A lone tryptophan, flanked by two glutamates, sits in a loop of the target, a plasmid maintenance system killer protein from Actinomycetes. That loop and a nearby stretch of β-sheet form the site where a 119-residue nanobody is modelled to bind. All structures and binding outcomes here come from computation, not measurement.

Target sequence: MEAGMLLIYDNEGLRRLAVDAAFRPIEWEPDLVRSYRQKLQSLFAARDREDLRQVASLDLRAENGRDGTRCSIRLVNGSRLLLTFDDSKTDQVTVVAIVGSSMREAAS

Starting nanobody: EVQLVESGGGLVQAGGSLRLSCAASGFTFSSYAMGWYRQAPGKQRVVVASILRRGFTYYPDSVKGRFTISRDNAKNTVYLQMNSLKPEDTAVYYCAKLDMSGGLIPAHWGQGTQVTVSS

Folding the sequences together gives this model.
């Protein structure tokens, strides 16, 4: 199998959600975590952003109107995963944040 | 103590505009992502805009193109410009300081400001 995209995580929590099956923080709905992990597998399998654009279920979107380097993909329940691409490193993507209305508040 | 104080809400006719402000104190404002959320009666609080430290903004489809989030780090203030308002935008609007450790998780909230859009 040919090597896919390198994923860079913008923070430790996103990395732990990706690689540690036992990490289940209460502020994240289980369905959202499963969706996140599934979509990461799609990112790992792609060679570049053009491959990702061809996967309709990802719904890759440009978010800021600046040459498409700031993008998002679909997660469950109206949530999205924010991504940043680097045009000089076409096999790399930065996983920036999960956004959406389904996240639980931190307890006071 | 973290404090977030929203202002600028009110009653406006459909098609009108409002600008919300959120004055922040008690933390290093420039180090955190910020968000605007809203809660309509009987519904969950939902995000309407997020702004990250480096200027990455996000909007759900329901407000994209009509709402703009911005920040002024010198004034410790985040803004929400709301244009082309619809009755469906009626809600209490909350400013939030977002925790970056597991994604953009609301950690602190303001008291909210009411926005009512009449038809």

Numbering runs sequentially along each chain, not by an antibody scheme. At the start, the binder's CDR2 lays Phe56 and Tyr58 against the sheet around target Leu82. In its CDR3, Leu104 rests on target Ala97 and Val99, and Ile105 reaches target Glu27 and Trp28. Each design is compared with the parent sequence, the best one so far.

Q: What happens when binder Phe56 goes to Ile in CDR2 and Gly102 to Gln in CDR3?

A: Predicted affinity is far lower, and no reliable pose emerges. Phe56 had covered target Glu63, Arg70, Leu82 and Val96, while Gly102 grazed the surface around target Asn11. Losing the ring or crowding the glycine's space could be responsible.

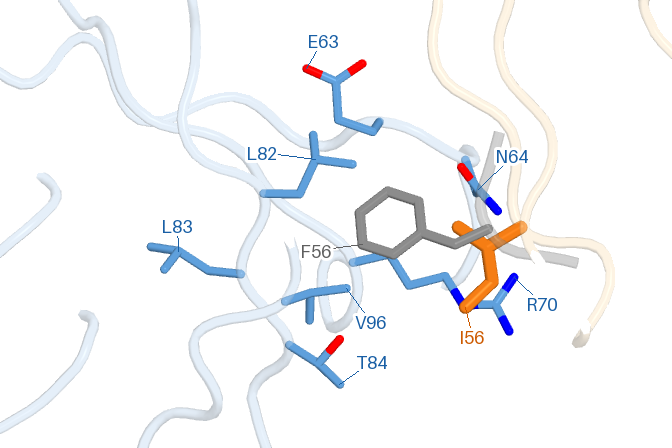
Phe56 to Ile, overlaid on the parent pose near target Glu63, Arg70 and Leu82, with the old side chain gray, the new one orange and target residues blue. Here and below, any dashes link polar atoms that lie close in one sampled model; the text follows the consensus of the predictions, so the two can differ.

Q: How does binder Tyr58 to Trp, in CDR2, fare?

A: It is predicted to bind more tightly and becomes the parent sequence. Tyrosine lay against target Arg80, Leu82 and Val99; tryptophan lies against Leu82, Val99 and Gly100. Its broader ring probably covers this hydrophobic patch better, although binder Phe56 loses touch with target Val96.

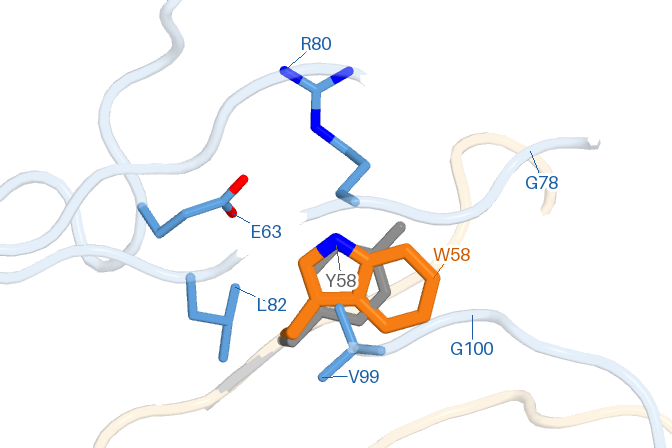
Tyr58 to Trp beside target Leu82, Val99 and Gly100.

Q: What does binder Ser101 to Lys do in CDR3?

A: Predicted affinity is about the same, so the parent sequence stays. Serine only brushed target Asn11 and Gly13, whereas lysine forms a salt bridge with target Glu27 and a backbone hydrogen bond to Trp28. The cost of stripping water from the charges may cancel their attraction.

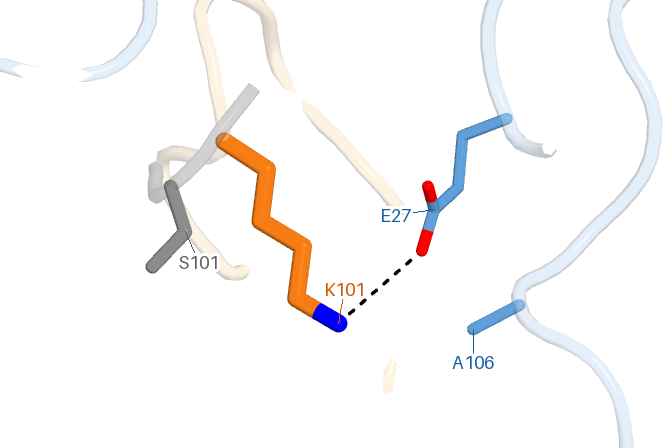
Ser101 to Lys with target Glu27 and Ala106.

Q: Suppose binder Asp99 goes to Ser and Ile105 to Leu, both in CDR3. What follows?

A: Predicted binding hardly moves, and neither mutation is kept. Position 99 goes from no stable contact to grazing target Ala106. Leu105 retains target Glu27 but exchanges Trp28 for Met103 and Ala106. Binder Pro106 gains a backbone hydrogen bond to target Ala106 as binder Thr57 loses its bond to target Asn64, apparently an even trade.

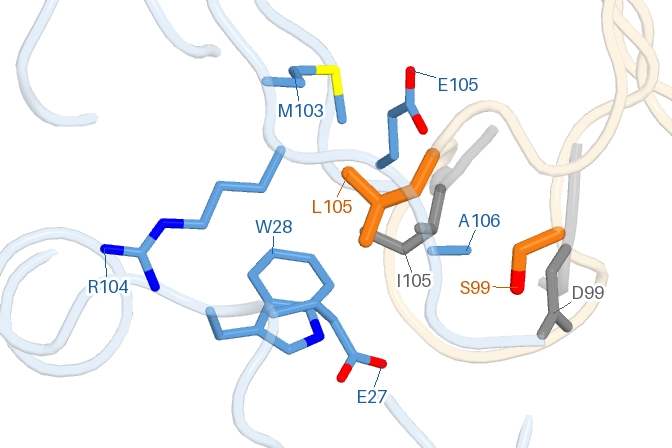
Asp99 to Ser and Ile105 to Leu near target Glu27, Trp28, Met103 and Ala106.

Q: What about binder Arg54 to Ser in CDR2, together with Ser101 to Leu?

A: Predicted affinity is higher, and both mutations enter the parent sequence. Position 54 gives up a salt bridge with target Asp10 but keeps its backbone hydrogen bond to target Arg70, while binder Gly55 loses its own. Leu101 leans on target Glu27 and makes a backbone hydrogen bond to Trp28. Lysine made that bond without benefit, so leucine's packing or the removal of Arg54 may matter more.

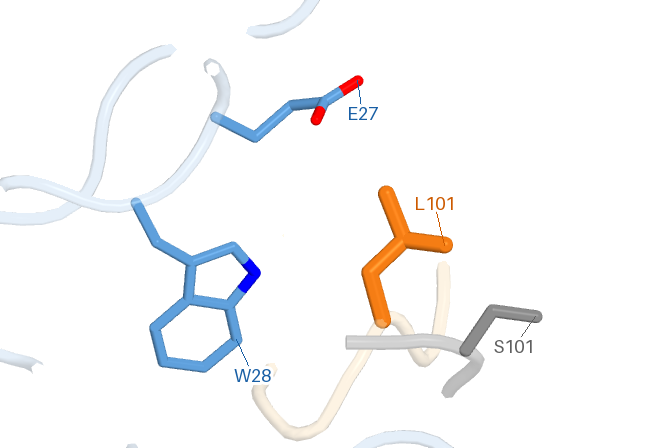
Ser101 to Leu next to target Glu27 and Trp28.

Q: How does binder Trp58 to Phe compare?

A: The design is predicted to bind more weakly, so tryptophan stays. In the current parent sequence, Trp58 spans target Glu63, Arg80, Leu82, Val99 and Gly100. Phenylalanine, like tyrosine, misses Gly100, which suggests that a single ring is too small to cover the patch.

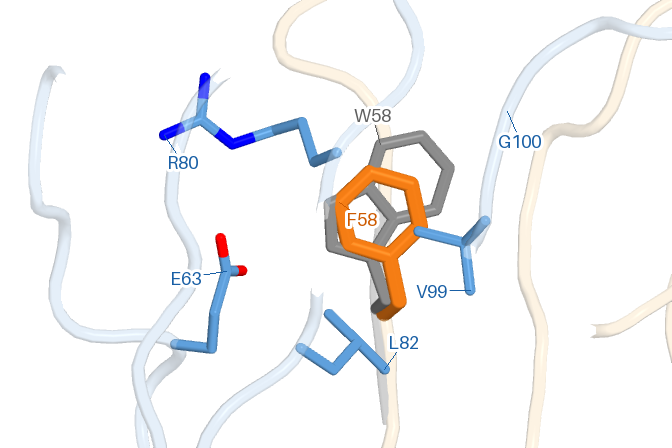
Trp58 to Phe among target Arg80, Leu82, Val99 and Gly100.

Q: In the binder's CDR3, what comes of Gly102 to Tyr and Gly103 to Leu?

A: Predicted affinity falls, and the pair is dropped. Tyr102 meets target Gly13 but lacks glycine's backbone hydrogen bond with target Ile98. Leu103 presses on target Glu27 and Trp28, where glycine made little contact, while binder Leu101 loses its bond to Trp28. The added packing seems not to repay the lost hydrogen bonds.

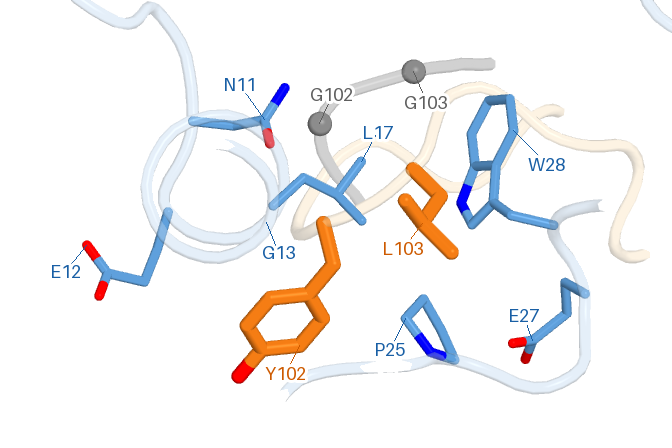
Gly102 to Tyr and Gly103 to Leu near target Gly13, Glu27 and Trp28, with the old binder overlaid on the new pose.

Q: What is the effect of binder Thr57 to Ile in CDR2?

A: Predicted binding is essentially unchanged, and threonine remains. A hydrogen bond to target Asn64 becomes a packing contact, and binder Gly55 regains its backbone bond to target Arg70. The hydroxyl therefore looks dispensable.

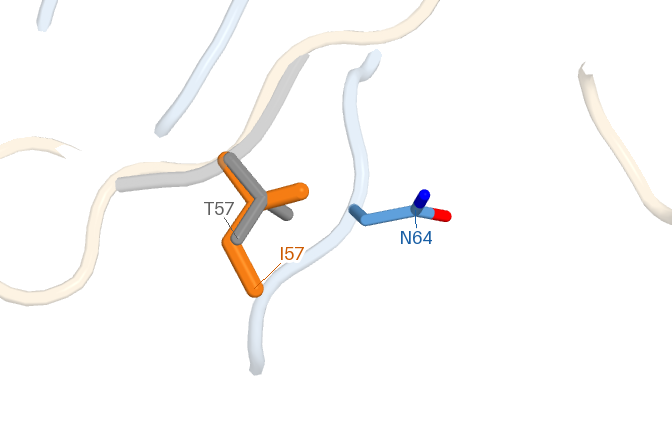
Thr57 to Ile beside target Asn64.

Q: How does the binder respond to Gly55 to Ala plus Trp58 to Arg in CDR2?

A: It is predicted to bind much more weakly, with no dependable pose. Gly55 had only skimmed target Arg70, whereas Trp58 covered the patch around target Leu82 and Val99. Placing a charge on that nonpolar surface is a plausible cause, though alanine could also strain the loop.

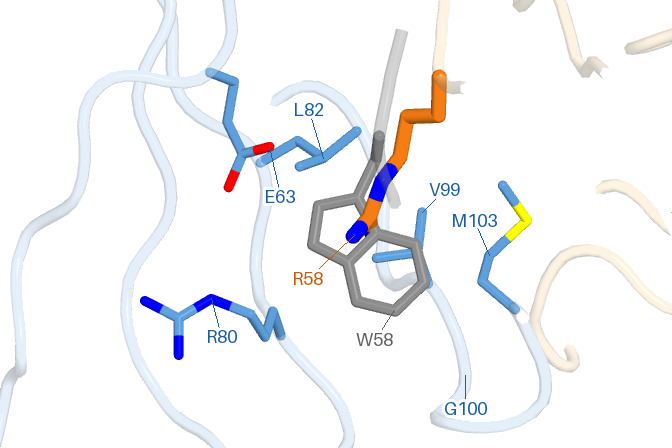
Trp58 to Arg with target Arg80, Leu82 and Val99.

Q: What if binder Leu101 to Lys is paired with Ile105 to Leu?

A: Predicted affinity holds level, leaving the parent sequence in place. Lys101 replaces packing against target Glu27 with a salt bridge and preserves the backbone bond to Trp28. Leu105 keeps target Glu27 and Trp28 but loses Ala106. This edge of the site appears to accept either combination.

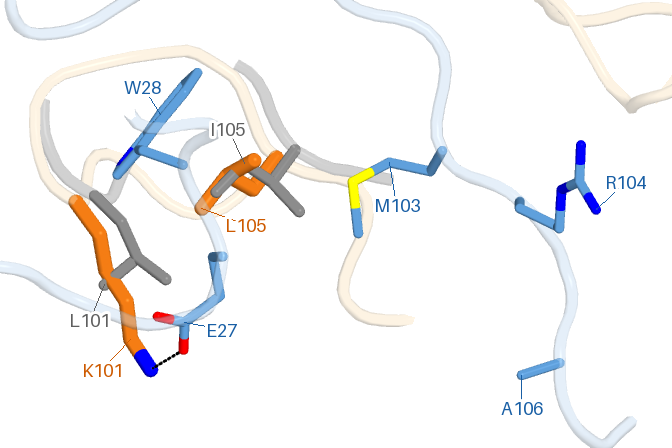
Leu101 to Lys and Ile105 to Leu near target Glu27, Trp28 and Ala106.

Q: What results from binder Arg53 to Glu in CDR2 and Gly103 to Arg in CDR3?

A: This design is predicted to bind more tightly, and both mutations are carried forward. Position 53 has no lasting target contact before or after. Where glycine grazed target Trp28 and Ile98, Arg103 lies along both and Leu32, hydrogen-bonds to the Glu27 backbone and forms a salt bridge with Glu29. Arginine's long hydrocarbon stem and charged tip suit a nonpolar surface with an acidic rim, so it probably drives the gain, although it is not tested alone.

Elsewhere, binder Leu52 gains target Leu82, and binder Gly55 bonds to target Arg70 again. Binder Val47, Leu101 and Ile105 each give up a contact.

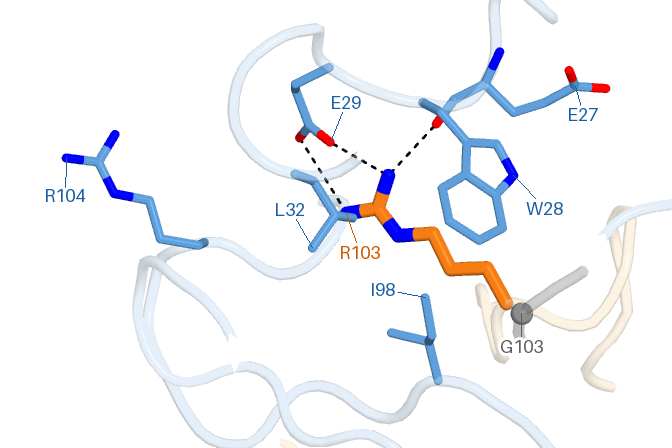
Gly103 to Arg among target Glu27, Trp28, Glu29, Leu32 and Ile98.

Q: What if the binder's arginine shifts along CDR3, through Arg103 to Gly and Leu104 to Arg?

A: Predicted affinity drops sharply, and the nanobody adopts a different pose. The Arg103 network disappears, as do Leu104's packing against target Ala97 and Val99 and its backbone bond with Ile98. Arg104 instead meets target Leu6 and Asp91, while Gly103 brushes target Phe44. The placement of the charge seems to matter more than its mere presence.

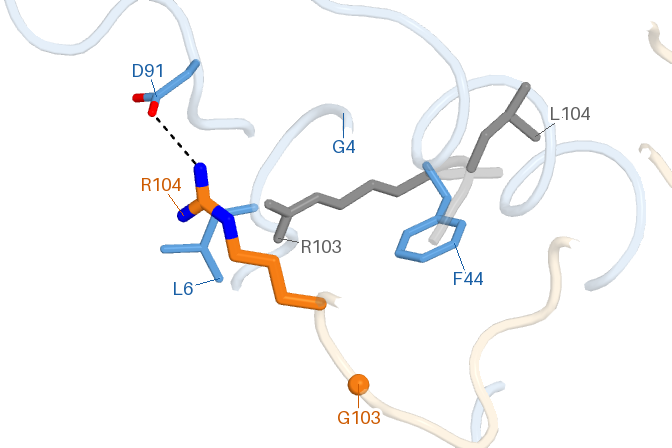
Arg103 to Gly and Leu104 to Arg near target Leu6, Phe44 and Asp91, with the old binder overlaid on the new pose.

Q: How do binder Thr57 to Asn and Leu104 to Tyr perform together?

A: Binding is predicted to be far weaker. Position 57 touches the target only lightly either way. Tyr104 keeps target Ala97 and the backbone bond with Ile98 but loses Val99. A bulky, polar-tipped ring may fit this strand less well than leucine, yet such modest contact changes do not explain so large a drop.

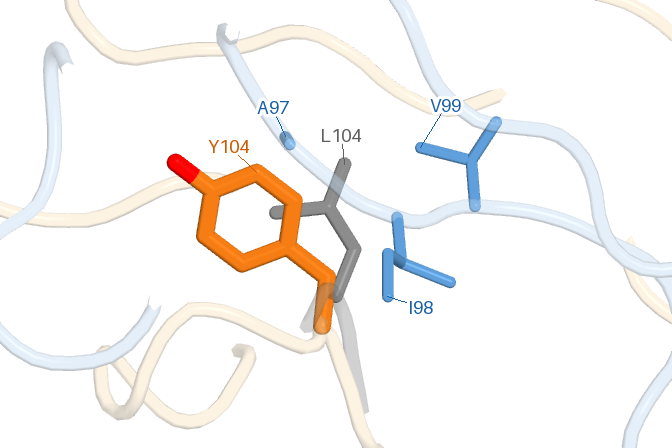
Leu104 to Tyr beside target Ala97, Ile98 and Val99.

Q: What happens with binder Trp58 to Arg and Tyr59 to Ser in CDR2?

A: Predicted affinity is much lower, and the binder cannot be placed with confidence. Tyr59 had no stable target contact, though it might support the nanobody's own structure. Both designs containing Arg58 behave alike, pointing to the loss of tryptophan from target Leu82 and Val99.

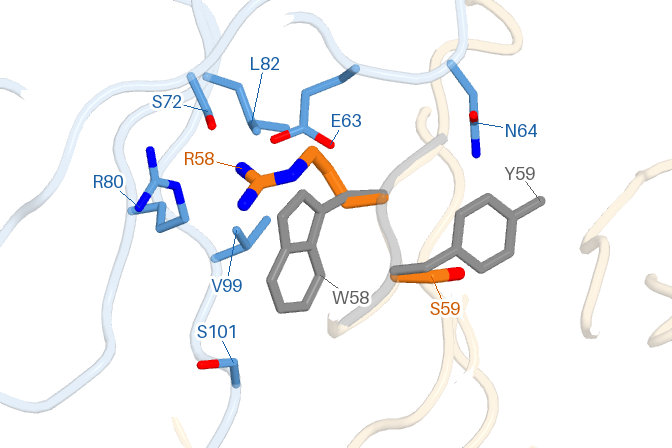
Trp58 to Arg and Tyr59 to Ser, overlaid on the parent pose near target Glu63, Arg80, Leu82 and Val99.

Q: Where do binder Leu52 to Ile in CDR2 and Gly102 to Lys in CDR3 lead?

A: The pair is predicted to bind more weakly and is set aside. Ile52 leaves target Leu82 and only skims Val96 and Ala97. Lys102 keeps the backbone bond with target Ile98, loses the one to Asn11, and adds a salt bridge with Asp10 and packing against Asn11, Leu14 and Ala97. The lost contacts, or the cost of confining a lysine, may outweigh these additions.

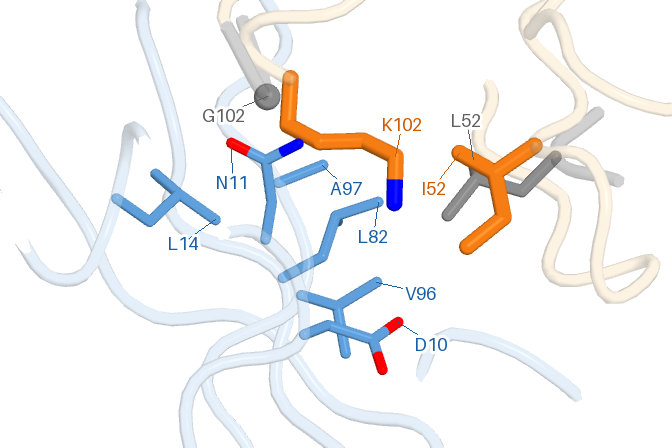
Leu52 to Ile and Gly102 to Lys with target Asp10, Asn11, Leu82 and Ala97.

Q: What does binder Trp58 to Asp do on its own?

A: Far lower affinity is predicted, with no trustworthy pose. Aspartate is short and charged, so it presumably cannot replace tryptophan over target Leu82 and Val99, and it may repel target Glu63. This single mutation shows how much the modelled interface depends on position 58.

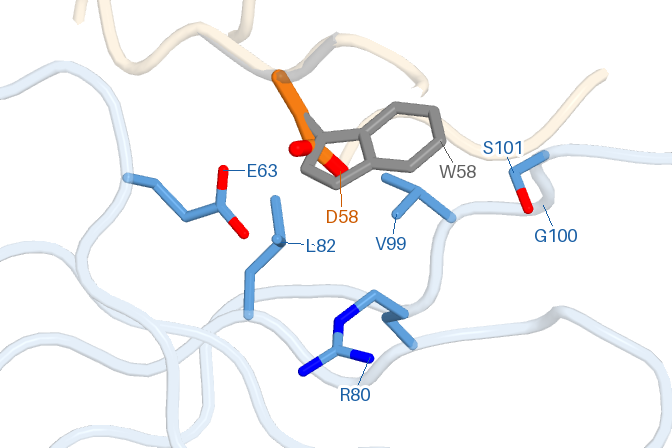
Trp58 to Asp, overlaid on the parent pose near target Glu63, Leu82 and Val99.

Q: And binder Leu101 to Glu with Arg103 to Gly?

A: Predicted affinity is lower, so neither is adopted. Leu101 had rested on target Pro25; glutamate merely grazes target Asn11 and Trp28. Gly103 forfeits arginine's packing and its salt bridge with target Glu29. Binder Gly102 also switches its backbone bond from target Ile98 to Trp28. The result fits a useful role for Arg103, though adding an acid near an acidic loop could hurt too.

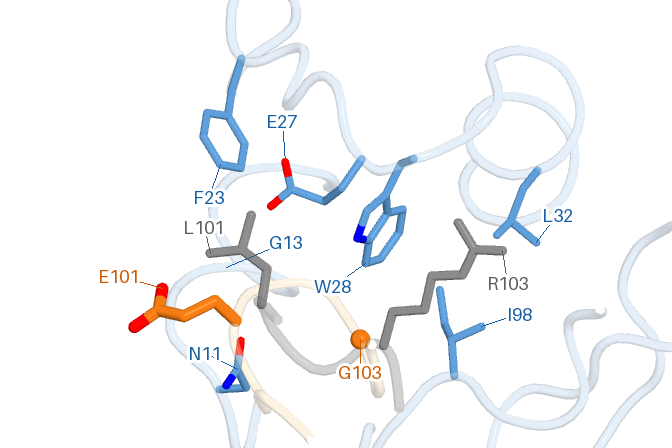
Leu101 to Glu and Arg103 to Gly near target Asn11, Glu27, Trp28 and Ile98.

Q: How does binder Thr57 to Val turn out?

A: It is predicted to bind about as tightly as the parent sequence, which stays. Threonine brushed target Glu63 and Asn64, and the similarly shaped valine brushes only Glu63. As with isoleucine, removing the hydroxyl seems to cost little.

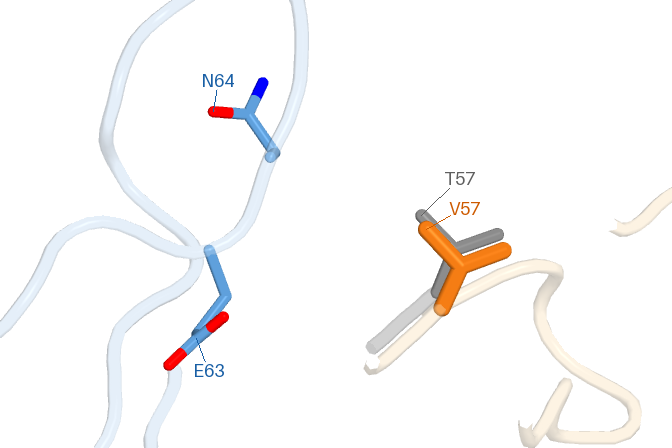
Thr57 to Val beside target Glu63 and Asn64.

Q: What follows from binder Gly55 to Glu and Phe56 to Trp in CDR2?

A: The design is predicted to bind far more weakly. Glu55 lacks glycine's backbone bond to target Arg70. Trp56 keeps phenylalanine's contacts and adds target Leu83 and Thr84, but binder Leu52 and Trp58 both lose target Leu82, and Trp58 also loses target Glu63. The larger ring may displace its neighbours, or glutamate may distort the loop.

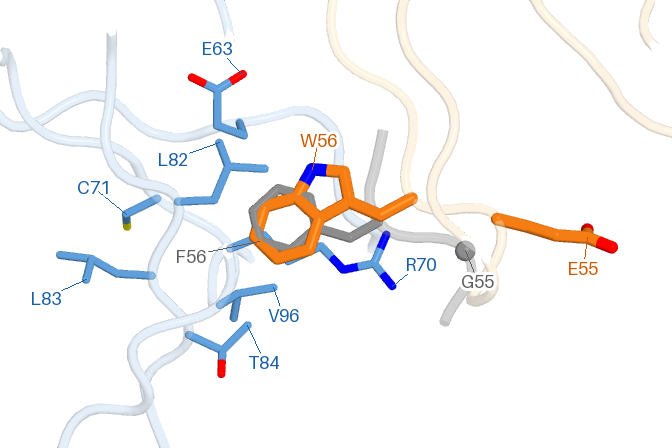
Gly55 to Glu and Phe56 to Trp among target Arg70, Leu82, Leu83 and Thr84.

The best design overall carries Arg53 to Glu, Arg54 to Ser, Tyr58 to Trp, Ser101 to Leu and Gly103 to Arg. It is predicted to bind far more tightly than the starting nanobody, with a confidently modelled interface.

Final sequence: EVQLVESGGGLVQAGGSLRLSCAASGFTFSSYAMGWYRQAPGKQRVVVASILESGFTWYPDSVKGRFTISRDNAKNTVYLQMNSLKPEDTAVYYCAKLDMLGRLIPAHWGQGTQVTVSS

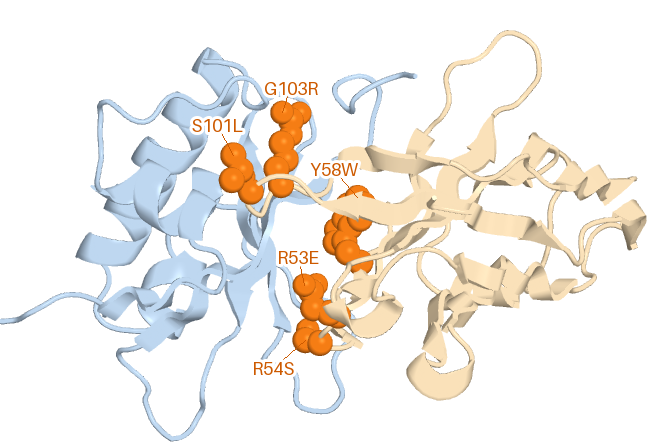
The final complex, with the target pale blue, the binder pale orange and side chains that differ from the start as orange spheres.

The predictions favor a binder that holds this target in two places. On the sheet around target Leu82 and Val99, they favor tryptophan at binder position 58, supported by Phe56 and Leu52. In CDR3, they favor arginine at 103, reaching across target Trp28 to Glu29, between a glycine at 102 and a leucine at 104 whose backbones bond to target Ile98. Binder position 57 accepts threonine, valine or isoleucine, while 101 appears to take leucine or lysine, and 105 isoleucine or leucine.

The clearest things to avoid are a charge or a smaller ring at binder position 58. Designs replacing binder Leu52, Gly55, Phe56, Gly102, Arg103 or Leu104 also have lower predicted affinity, although each of those mutations comes with a partner. Extra contacts offer little predicted benefit when they cost backbone hydrogen bonds or disturb the packing on target Leu82.